Client: A lone phenylalanine, just ahead of the C-terminal tail, marks my site on the sulfur carrier protein ThiS from Fusobacteriaceae.

The target is: MNIILNGEKYEISKDNITVEELLNELSVKWNIDLSGAVVLVNDEIVKKNNWKTEKIAEDYHLEVLSFVSGG

My starting 93-residue minibinder is: SPNTRYIMQFLGEKPKEQPYKAVETIRRVLLKLFGLPLDSPDLRVTYDPKTEVITIVVRLKSGKIDTLRAKVTDEGAEVLNDDSELFEFLFLN

Folding the sequences together gives this model.
Amino acid sequence: MNIILNGEKYEISKDNITVEELLNELSVKWNIDLSGAVVLVNDEIVKKNNWKTEKIAEDYHLEVLSFVSGG
Amino acid sequence: SPNTRYIMQFLGEKPKEQPYKAVETIRRVLLKLFGLPLDSPDLRVTYDPKTEVITIVVRLKSGKIDTLRAKVTDEGAEVLNDDSELFEFLFLN
């Protein structure tokens, strides 16, 4: 399944996943803690409470911005 | 550094950077966080390629102009100042 992530095409490992599952995949792949990220799906904020239920589909646009403190 | 803060950590196998993509992501997220329309004059995000600094300028509801700056690095946009209301909103809760 293909999406647009931060302005670039990105292939997700499997179909029918949630925002939470995508963020877990990205965290592992790039070794980044995304638990505090702000996520837009098709230009709308998906609050953390809804990450478990918000589904991602083909050609969705996601913006993921992390506000990270400390080194 | 334990006090280093990023307003965006770059994602991707080759990062780097695309400072203008960082600007776009930051602008889109902040417009939505503040409930502003896509063409709002109250939020401006710009990049200076000479200094490699992203500057975020927002007109607050009080009418005050607030500014946050971040240096583009391989890790992300590293915050340069902590004296803004925008900094408090994003990092201090």

How do they meet?

Consultant: Every structure and outcome here comes from computation rather than measurement. The binder's first strand pairs with the target's tail, its first helix covers target V38, L40 and L65, and its second helix touches that phenylalanine, F67.

Client: Could F91->M cost the binder some of its grip?

Consultant: Yes, the predicted grip loosens, so the start remains the current lead. Both side chains reach target F67 from the second helix, but an aromatic ring probably fits against it better than flexible methionine.

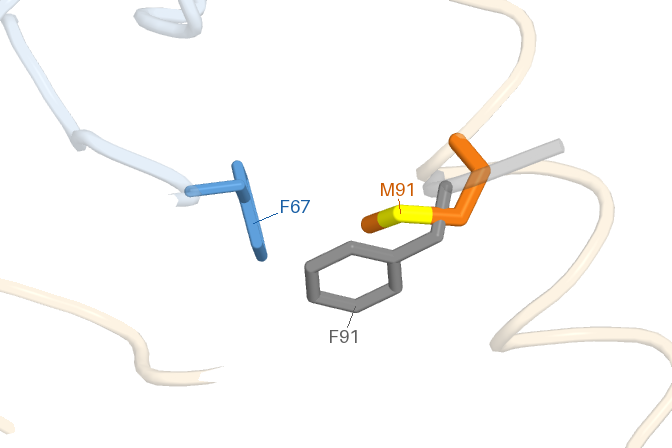
F91->M beside target F67, with the old binder overlaid on the new pose, the old side chain gray, the new orange and target residues blue. These views use one predicted model apiece and draw its polar contacts as dashes; the description keeps to bonds found in a majority of the models.

Client: Does K32->Y compromise binding relative to the current lead?

Consultant: No, it is predicted to match the lead, which stays. In the first helix, lysine touches target L40, D43 and I45 and forms a salt bridge with E44. Tyrosine retains only I45, suggesting that this charge pair is dispensable.

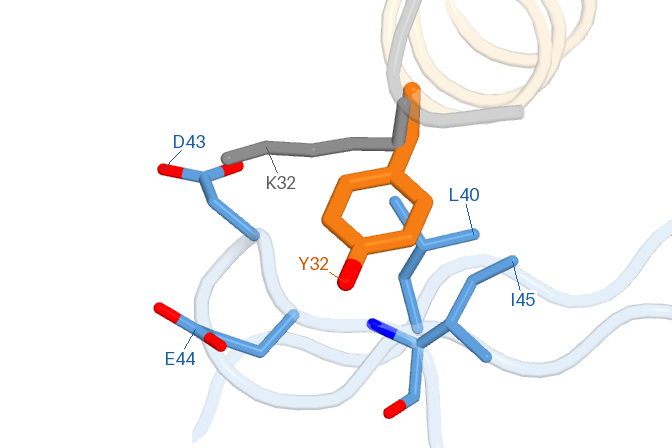
K32->Y with target L40, D43, E44 and I45.

Client: Does R5->S/M8->V favour binding or disfavour it?

Consultant: Neither, by prediction, so these first-strand edits are dropped. Position 5 trades packing against target S69 for a backbone hydrogen bond with G70. Valine, well suited to strands, preserves methionine's contact with target L65 and adds F67.

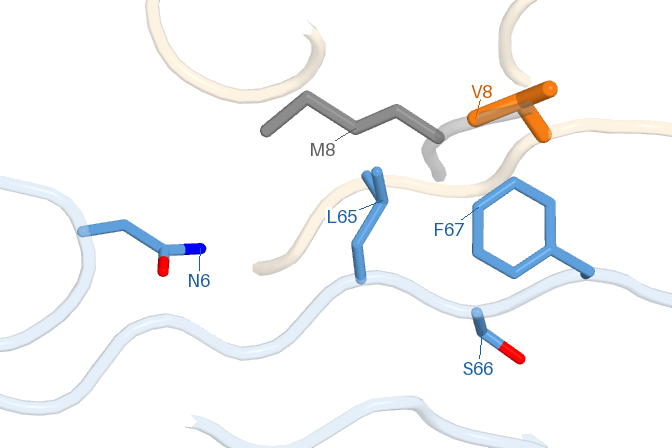
M8->V with target N6, L65, S66 and F67.

Client: What would you expect from L33->G?

Consultant: Expect roughly unchanged binding; leucine stays. Removing this first-helix side chain nearly abolishes its contact with target I45, and binder K32 loses target E44 and I45. That patch appears to contribute little.

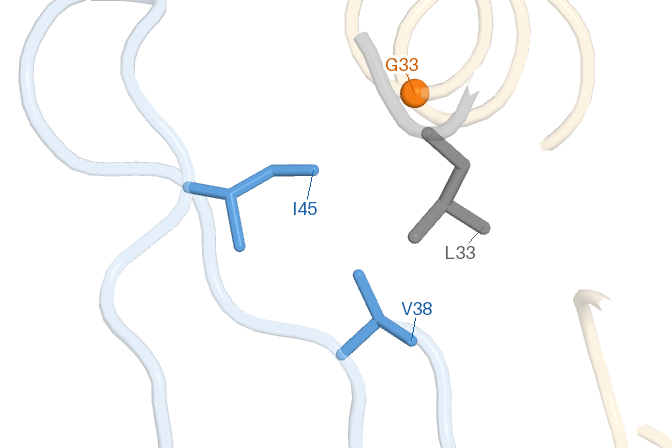
L33->G near target V38 and I45.

Client: Is the T25->V/E88->R mutant a better binder than the current lead?

Consultant: Yes, it is predicted to be better and becomes the current lead. In the first helix, valine gives up threonine's hydrogen bond to target E63, keeps L65 and adds N6. A nonpolar group may suit that leucine better. Position 88, in the second helix, makes no lasting contact either way, but neither edit can be credited alone.

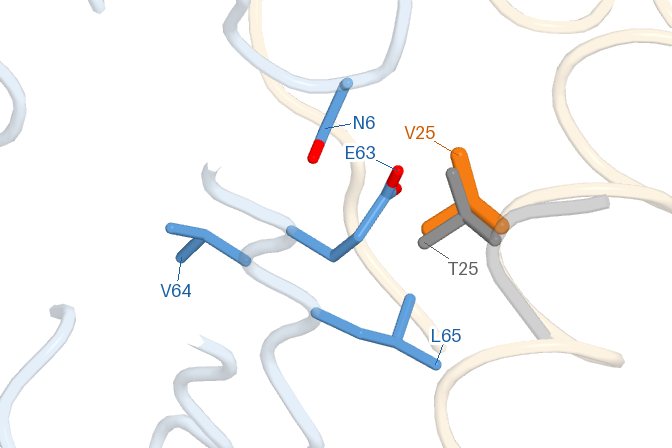
T25->V with target N6, E63, V64 and L65.

Client: Give me a call on Q18->K/F91->W: keep, cut or indifferent?

Consultant: Indifferent; modelled binding is flat, and neither carries forward. Loop residue 18 goes from grazing target E8 to forming a salt bridge with it. Tryptophan keeps a ring against target F67 and hydrogen-bonds to V68's backbone. The new bonds may only repay the cost of displacing water.

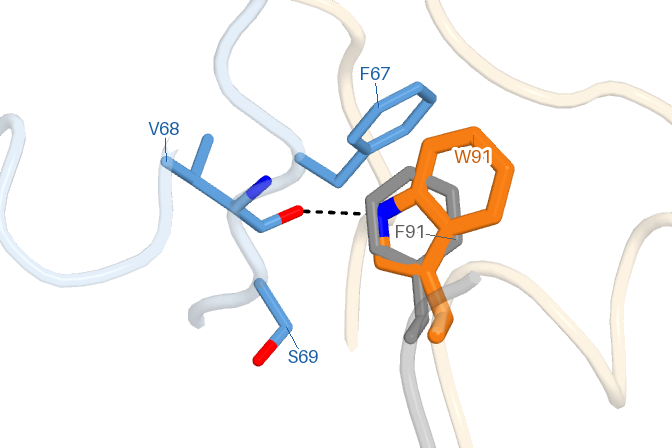
F91->W with target F67, V68 and S69.

Client: Could L11->P loosen the binder's hold?

Consultant: No, the predicted hold tightens, making this the current lead. The loop leucine touches target L5, W30, L34 and V64. Proline sits against L26, W30 and V64, with a backbone hydrogen bond to N6, while binder G12 bonds to target W30. A compact residue may let the loop settle closer.

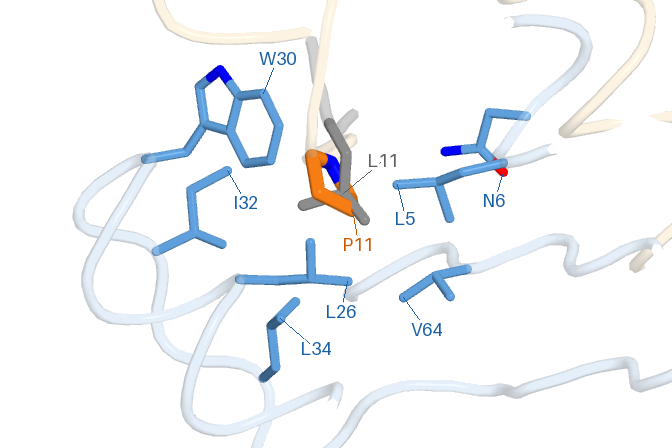
L11->P among target L5, N6, L26, W30, L34 and V64.

Client: Does P11->A compromise binding?

Consultant: No, computed binding matches the current lead, which keeps proline. Alanine loses target L26 and W30 but retains V64 and the bond to N6. Small size and backbone placement therefore seem more important than proline's ring.

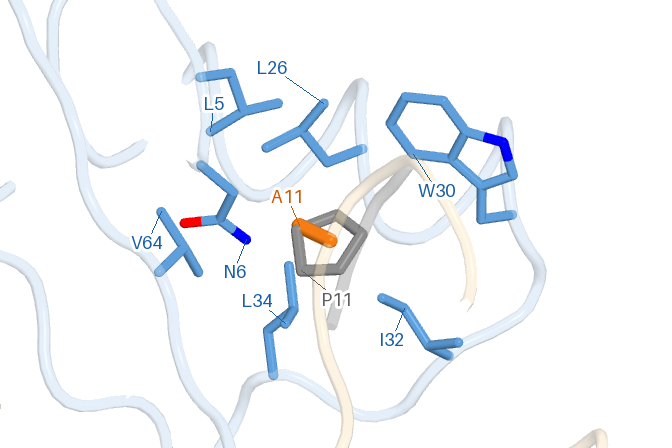
P11->A with target N6, L26, W30 and V64.

Client: Does E13->L help binding or hinder it?

Consultant: It helps, by prediction, and joins the current lead. The loop glutamate has no stable partner, whereas leucine rests against target N6 and E8. The gain plausibly comes from added packing and from removing a negative charge near E8.

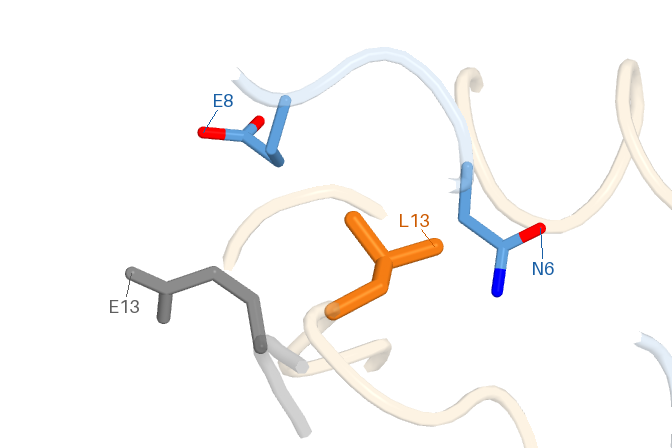
E13->L beside target N6 and E8.

Client: What should I expect with P11->M?

Consultant: Expect weaker binding, likely, so proline stays. Methionine keeps the bond to target N6, exchanges W30 for I32 and adds a backbone bond with V64, while binder V25 loses target L65. The contacts alone don't settle it, but a longer side chain may fit this hydrophobic pocket awkwardly, as leucine may too.

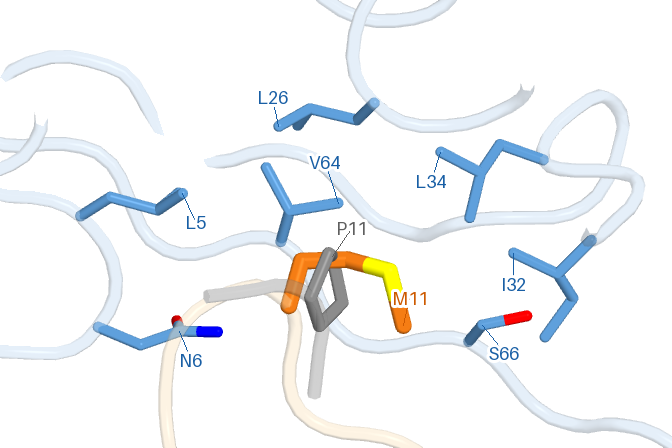
P11->M among target N6, L26, I32, L34 and V64.

Client: Does the Q9->V/K21->Y mutant outdo the current lead?

Consultant: No, it is predicted to be a far poorer binder and is dropped. Position 9 shifts from target I32 and V68 to N6 and L65, losing its backbone bond with S66. Binder R5 and I7 lose their backbone pairing too, although T4 gains some. In the first helix, tyrosine keeps lysine's bond to target G7 but forfeits the E8 salt bridge. Disturbed strand pairing is a plausible cause, though either edit could be responsible.

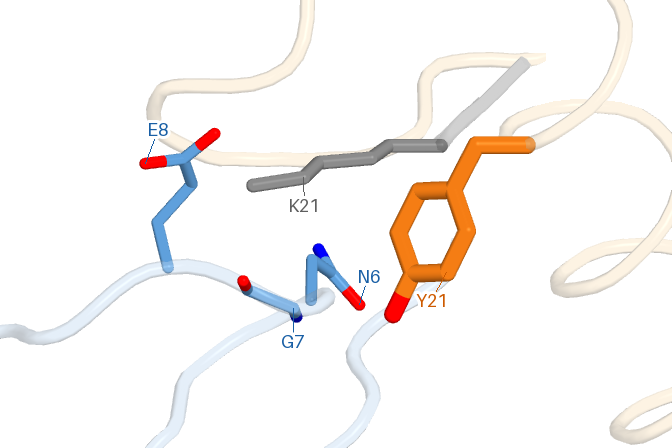
K21->Y with target N6, G7 and E8.

Client: Keep, cut or indifferent on R28->K?

Consultant: Indifferent; predicted binding is flat, so arginine remains. This first-helix position switches its salt bridge from target D43 to E63. Either positive side chain seems to suit these acidic neighbours.

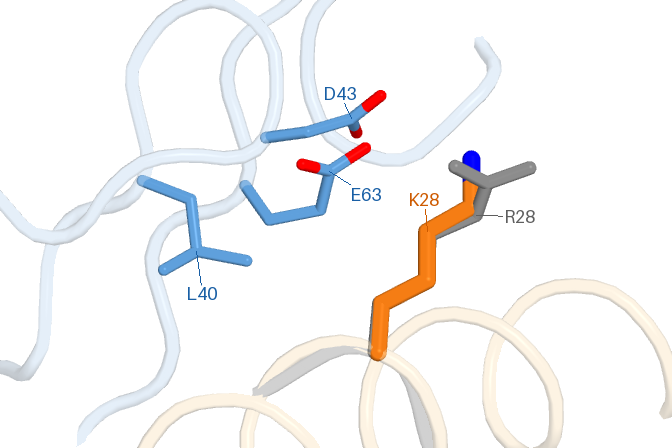
R28->K with target L40, D43 and E63.

Client: Could M8->Y cost some grip?

Consultant: Yes, the modelled grip loosens, and methionine stays. Tyrosine adds target L65 to this strand position's F67 contact, but binder F91 loses target V68. Since valine is tolerated in a paired edit, the bulky ring may be crowding its neighbours.

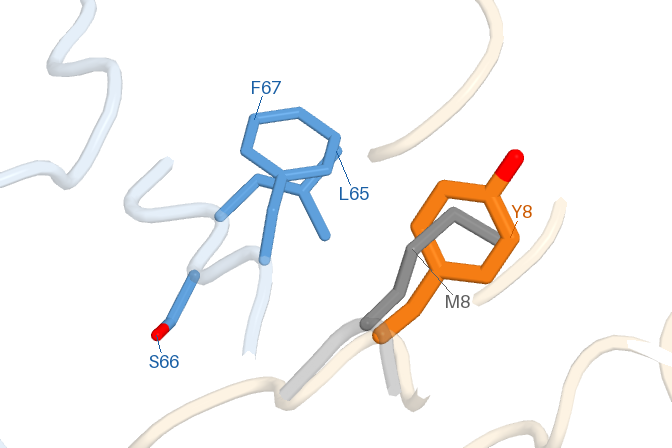
M8->Y with target L65, S66 and F67.

Client: Does Y20->E/S84->A set binding back?

Consultant: No, it is predicted to match the current lead, which stands. Neither position 20 in the first helix nor 84 in a loop steadily touches the target, before or after, which probably explains the tolerance.

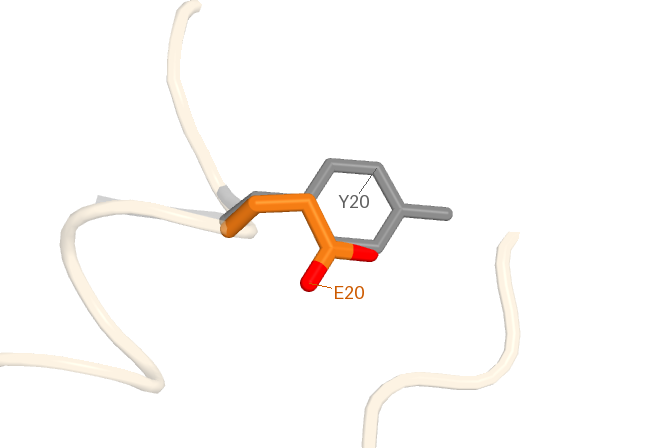
Y20->E, with no target residue near enough to draw.

Client: Is L92->N favourable or unfavourable?

Consultant: Neither, the prediction suggests, so leucine stays. This loop position adjoins binder F91, but neither its nonpolar nor its polar version holds a contact with the target.

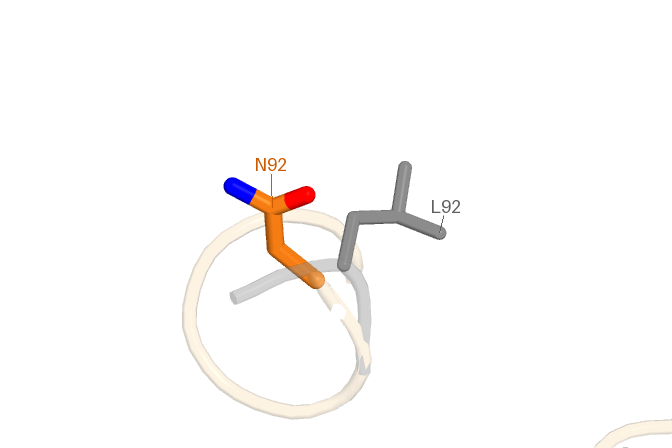
L92->N, with no target residue within drawing range.

Client: What would K21->N/K32->R do?

Consultant: Expect about the same binding, leaving the current lead in place. Asparagine replaces the salt bridge to target E8 with a hydrogen bond, and bonds to the backbone of N6 instead of G7. Arginine keeps target L40, D43 and I45 but loses the E44 bridge. Neither charge pair looks essential.

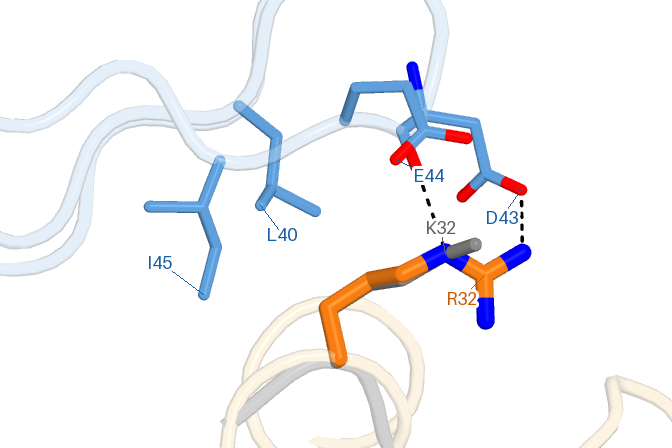
K32->R with target L40, D43, E44 and I45.

Client: Which design comes out best overall?

Consultant: The one carrying L11->P/E13->L/T25->V/E88->R. It is predicted to bind far better than the start, with a confidently modelled interface.

Its sequence is: SPNTRYIMQFPGLKPKEQPYKAVEVIRRVLLKLFGLPLDSPDLRVTYDPKTEVITIVVRLKSGKIDTLRAKVTDEGAEVLNDDSELFRFLFLN

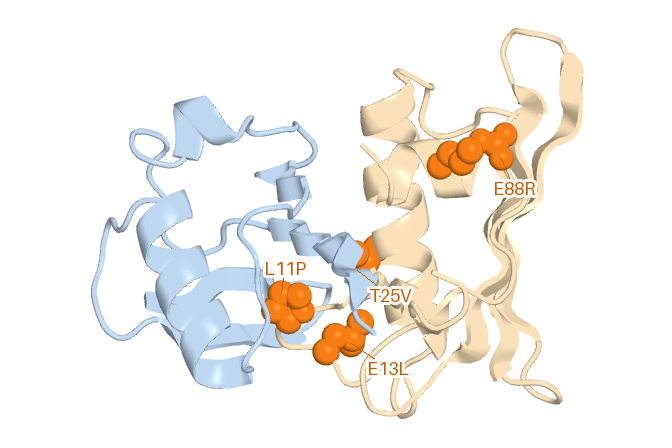
The whole final complex, with the target pale blue, the binder pale orange and side chains differing from the start as orange spheres.

Client: So what does this target want from a binder?

Consultant: The predictions favour a strand whose residues 5, 7 and 9 pair with the backbone of target G70, V68 and S66. In the following loop, they favour compact proline or alanine at 11, and leucine over glutamate at 13. Nonpolar residues at binder 25 and 29 cover target L65, though valine's advantage at 25 is seen only alongside E88->R. Around target F67, they favour an aromatic residue at binder 91 and methionine or perhaps valine at 8. The binder's salt bridges at 21, 28 and 32 look negotiable.

They argue against methionine at binder 11 or 91, tyrosine at 8, and above all the Q9->V/K21->Y combination, in which the modelled strand loses much of its pairing.